# Reading a nanobody interface with a SecDF P1 head subdomain protein

The surface covered by this nanobody consisted of a helix bearing both charged and hydrophobic side chains, neighboring strands, and the loops beside them. It belonged to a SecDF P1 head subdomain domain-containing protein from Sphingomonadales, of which the sequence here may be a single domain.

Target sequence: MMIRRALPFLLLLVSTPAHAGASHLLVAGENFVQADILDARAQPELDGTSSIRITFNEAAAKRIAIVTEGLVGKPAHVALDEQPVADPIVREPIRDGVLQLSGAWLLPDAEALAKKISGKDPLPDSLEE

Starting nanobody: QVQLQESGGGLVQAGGSLRLSCTASGRTDNLGAMGWFRQAPGKDREFVAAIFLLRGSTDNAGSVKGRFTISRDNAKNTVYLQMNSLKPEDTAVYYCAARSIFARGDRNQYDYWGQGTQVTVSS

Every structure and outcome below reflects a computer model's view of the interface, and none was measured in a laboratory. Residues are numbered sequentially along each chain, without an antibody numbering scheme.

At the start, the binder's CDR1 met target K116, while CDR2 lay along the helix at target P108, E111 and K115. CDR3 reached from the helix to the strands and the loop around target W105, with binder R99 forming a salt bridge to target D109. Each variant was built on the best design so far, the incumbent, and compared with it.

## CDR2 along the helix

The first variant combined L54E in CDR2 with R107K in CDR3, and predicted binding was reduced. Binder L54 had packed against target E111 and K115. Glutamate gained a salt bridge to K115 but gave up the packing on E111, whose like charge may have repelled it. Binder position 107 only grazed target L106 with either side chain, though its share of the loss could not be separated.

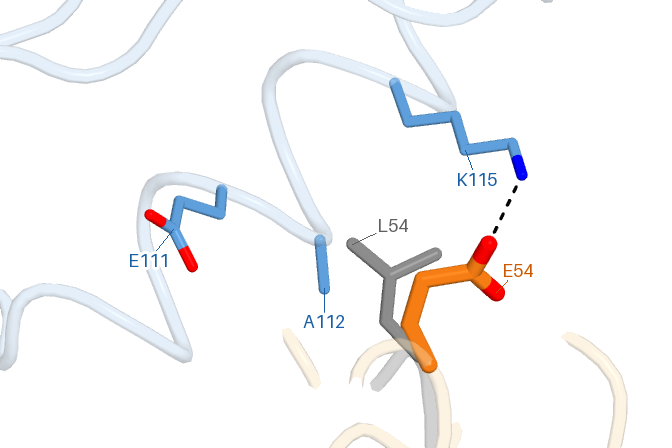
L54E near target E111, A112 and K115, with the old side chain in gray, the new one in orange and target residues in blue. Here and below, any dashes link polar atoms that lie close in one sampled model; the text counts only contacts that most of the models share.

F52L, on its own, was inferior by the score. Leucine still rested on target P108, as phenylalanine had, but binder R55 lost its packing on target E111. Proline stacks well against aromatic faces, so a flat ring may have seated this loop better.

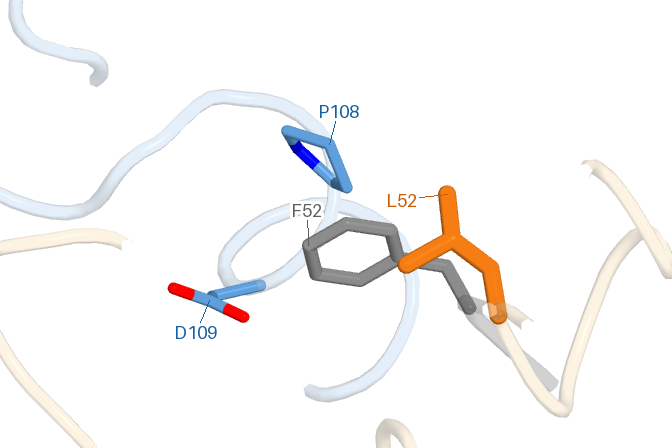
F52L beside target P108 and D109.

Pairing F52T with G105E in CDR3 also reduced predicted binding. The small threonine kept contact with target P108. Binder G105 had brushed target A104 and L106, whereas glutamate brushed only L106, and binder D29 lost its backbone hydrogen bond to target K116. Removing the ring or crowding the glycine's position could each have contributed.

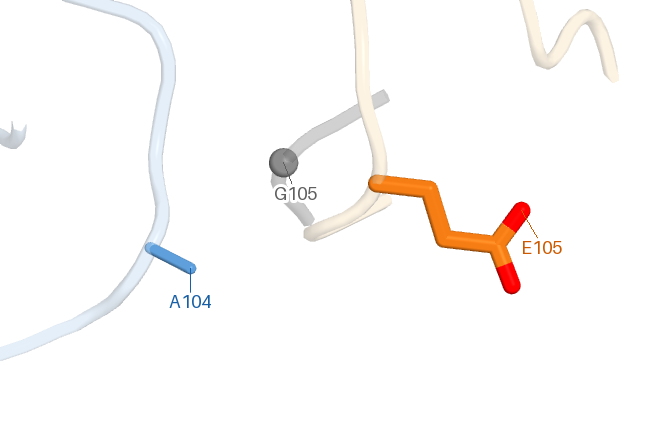
G105E next to target A104.

## CDR3 and CDR1 on either side of the site

R104Y was expected to reduce affinity. Binder R104 had donated hydrogen bonds to the backbone of target V85 and G103 while packing on G103 and W105. Tyrosine retained only the W105 contact, and binder I101 lost its packing on target L113. Arginine's long reach and branched polar tip seemed better suited to these backbone carbonyls.

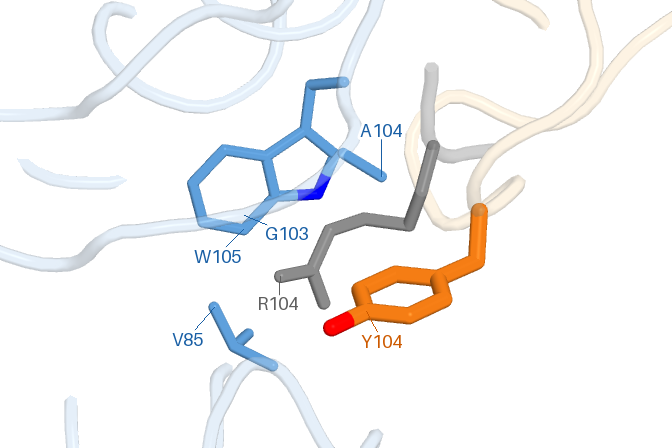
R104Y among target V85, G103, A104 and W105.

In CDR1, D29H proved inferior by the score. The backbone hydrogen bond to target K116 survived, but the salt bridge did not, as expected when a mostly neutral histidine replaces an acid. Packing also fell away between binder R55, I101 and R104 and target E111, L113 and W105, respectively, suggesting that the charge pair had helped position the whole nanobody.

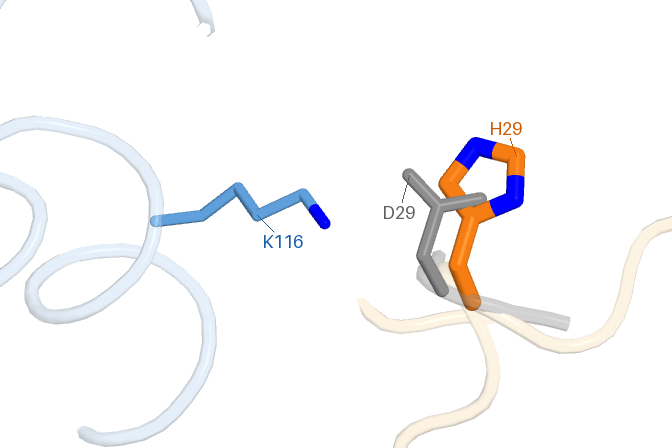
D29H facing target K116.

With R27K and N30L together, predicted binding was essentially unchanged, and the incumbent stayed. Binder position 27 had no persistent target contact either way. Binder N30 had hydrogen-bonded to target K116, which leucine merely skimmed. Binder D29 also lost its backbone bond to K116, while binder R107 gained packing on target L106. Those hydrogen bonds were apparently dispensable, or the new packing offset them.

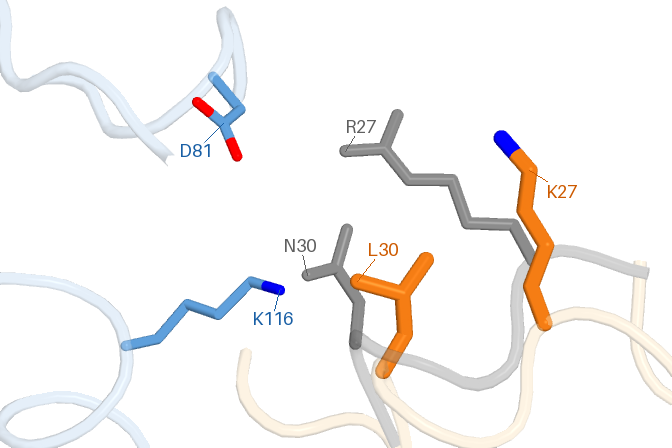
N30L and R27K, shown with target D81 and K116.

N30D with R104L sharply reduced predicted binding. The model could not place this variant reliably, so its new contacts were unknown. Leucine could not supply the side-chain hydrogen bonds that binder R104 had made to the target backbone, and aspartate at binder position 30 would have brought negative charge near target D81 as well as K116. Neither explanation was isolated.

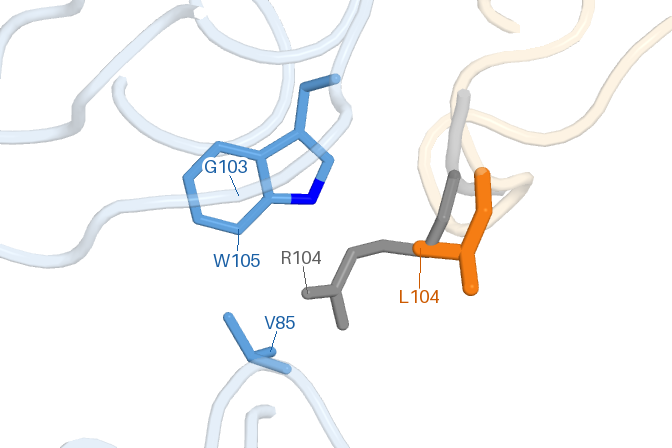
R104L with target V85, G103 and W105.

## Side-chain shape at the helix and adjoining loop

L54M was inferior by the score. Methionine packed on target E111 and K115 just as leucine had, so the contacts did not explain the difference.

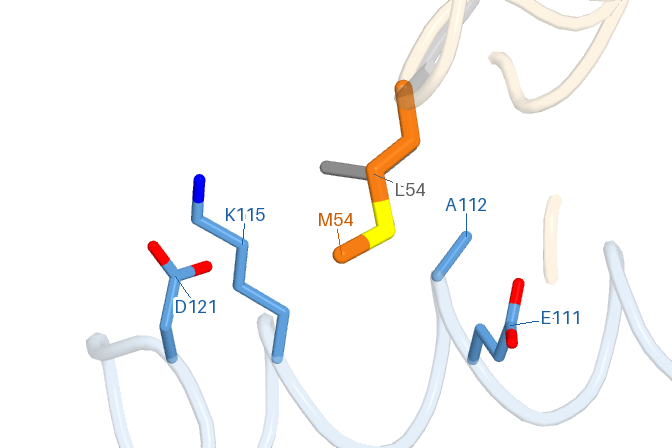
L54M near target E111, A112, K115 and D121.

D29H returned alongside R104K, and the pair was expected to reduce affinity. Histidine again lacked the salt bridge to target K116. Lysine kept the packing on target G103 and W105 and the hydrogen bond to V85, but lost the bond to G103. Binder L54 traded target K115 for A112, and binder R55 stopped packing on target E111. Because D29H had already scored lower alone, the cost of lysine remained uncertain.

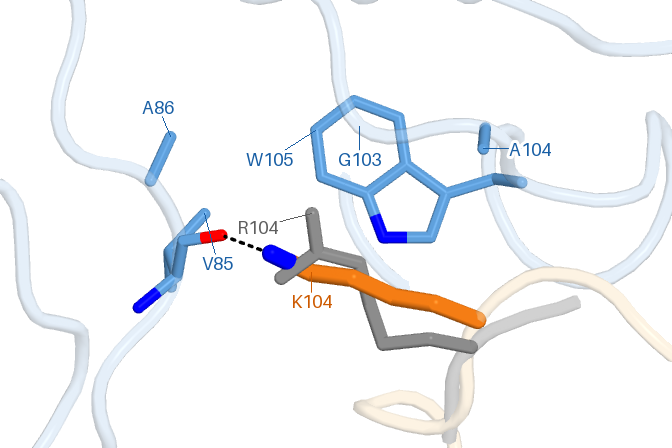
R104K among target V85, A86, G103, A104 and W105.

F52Y and R55K together improved predicted binding, and this variant became the incumbent. Tyrosine packed on target P108 as phenylalanine had, while lysine preserved arginine's packing and salt bridge with target E111. The edits thus kept a ring on the proline and a positive charge by the glutamate. The unchanged contacts did not reveal the source of the gain, and neither edit could be credited alone.

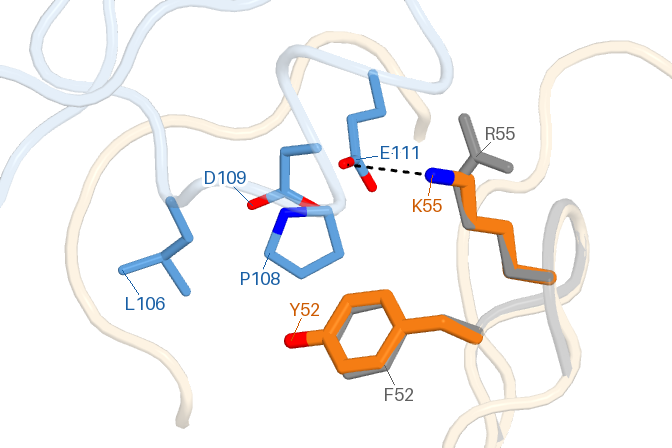
F52Y and R55K with target L106, P108, D109 and E111.

On this new incumbent, Y52I reduced predicted binding. Isoleucine still touched target P108, and binder I101 gained packing on target A112, while binder D29 lost its backbone bond to target K116. As with leucine and threonine, touching the proline appeared insufficient without an aromatic ring.

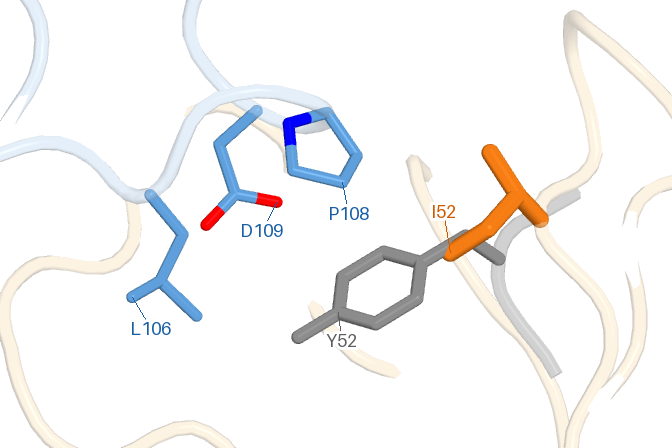
Y52I beside target L106, P108 and D109.

## CDR3 and CDR1 near the strands

R104I with D106G was far inferior by the score and yielded no dependable binding geometry. In the incumbent, binder R104 hydrogen-bonded to the backbone of target V85 and packed on W105, and isoleucine offered no side-chain donor. Binder D106 had no lasting target contact, but glycine there could have loosened the loop.

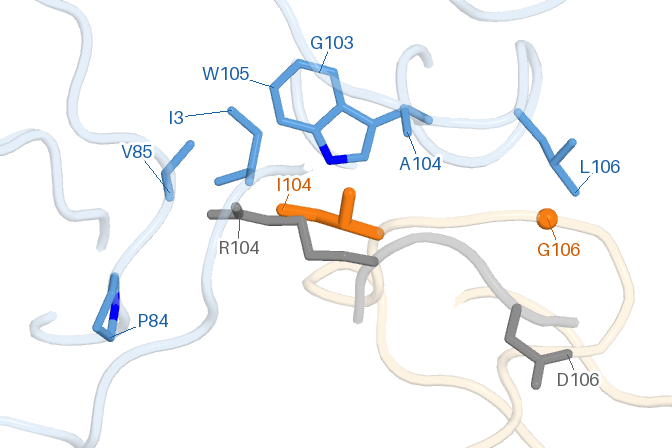
R104I and D106G near target V85, G103, A104, W105 and L106.

N30R was expected to reduce affinity. Arginine exchanged asparagine's hydrogen bond to target K116 for a salt bridge with target D81. Binder D29 lost its backbone bond to K116, and binder I101 its packing on target L113. A positive charge so close to K116 may have offset the benefit of reaching D81.

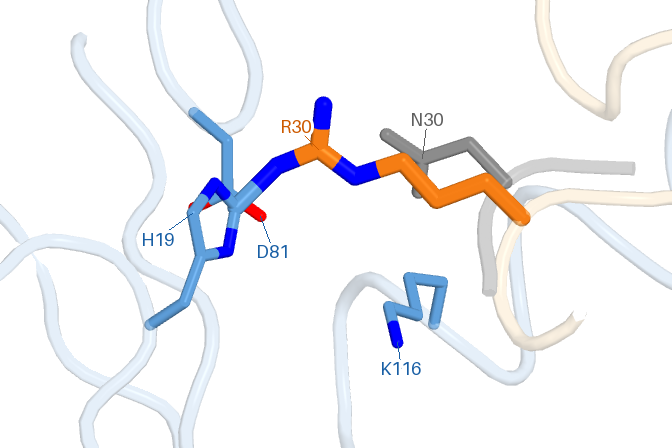
N30R with target H19, D81 and K116.

Predicted binding fell steeply with I101V and F102I, and the model settled on no trustworthy arrangement. Binder I101 had packed on target L113 and K116, and binder F102 on target L80, Q83, V85 and L113. Both replacements were hydrophobic but smaller, so together they probably underfilled the space between helix and strands.

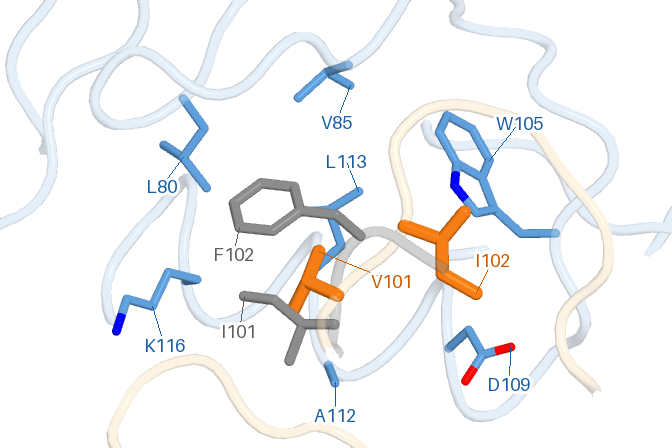
I101V and F102I laid onto the earlier design's pose, with target L80, V85, W105, L113 and K116.

N30Y was expected to enhance affinity and became the incumbent. In place of asparagine's hydrogen bond to target K116, tyrosine hydrogen-bonded to target D81 and packed on both D81 and K116. Binder I101 gained contact with target A112, although binder D29 lost its backbone bond to K116. A neutral ring with a polar tip seemed able to engage both oppositely charged residues, which neither leucine nor arginine had done.

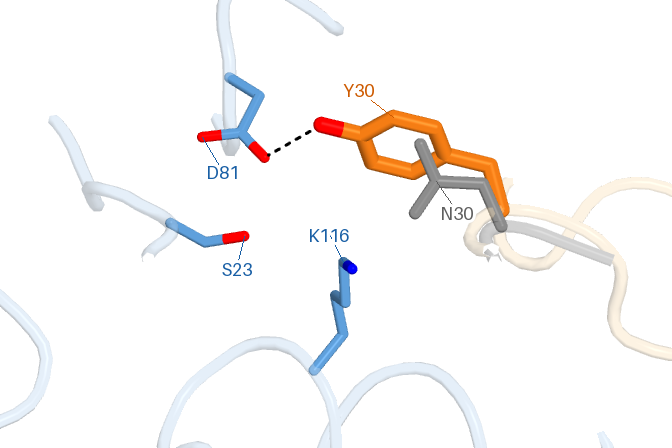
N30Y with target S23, D81 and K116, with the old binder laid onto the new pose.

## The interface as a whole

The best design carried N30Y, F52Y and R55K. It was far superior to the start by the score, and its interface was modelled with confidence.

Final nanobody: QVQLQESGGGLVQAGGSLRLSCTASGRTDYLGAMGWFRQAPGKDREFVAAIYLLKGSTDNAGSVKGRFTISRDNAKNTVYLQMNSLKPEDTAVYYCAARSIFARGDRNQYDYWGQGTQVTVSS

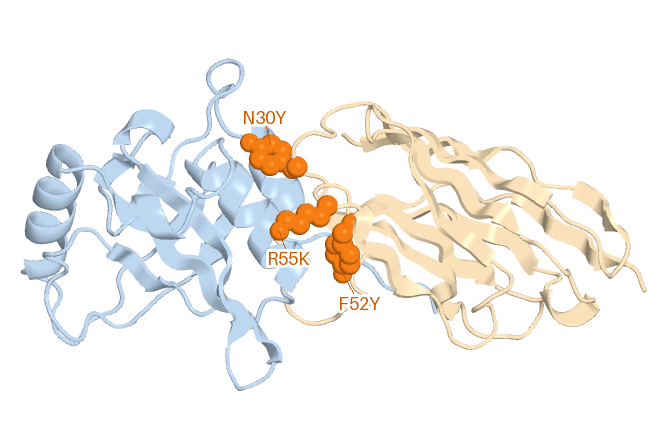
The whole final complex, with the target in pale blue, the binder in pale orange and side chains that differ from the start as orange spheres.

Along the helix, the predictions favored an aromatic ring at binder position 52 over target P108, leucine at 54 against target E111 and K115, and a positive side chain at 55 beside E111. Binder R99 paired with target D109 but was never varied. In CDR1, they favored an acid at 29 for target K116 and tyrosine at 30 spanning target D81 and K116.

In CDR3, they favored keeping binder I101 and F102 to fill the hydrophobic patch around target L80, V85 and L113, and binder R104 to bond with the backbone of target V85 and G103. Binder G105, which in the best design made a backbone hydrogen bond with target A104, also seemed worth keeping. The predictions argued against removing the ring at 52, the acid at 29 or the arginine at 104, shrinking 101 and 102 together, and adding a salt bridge at the expense of existing packing.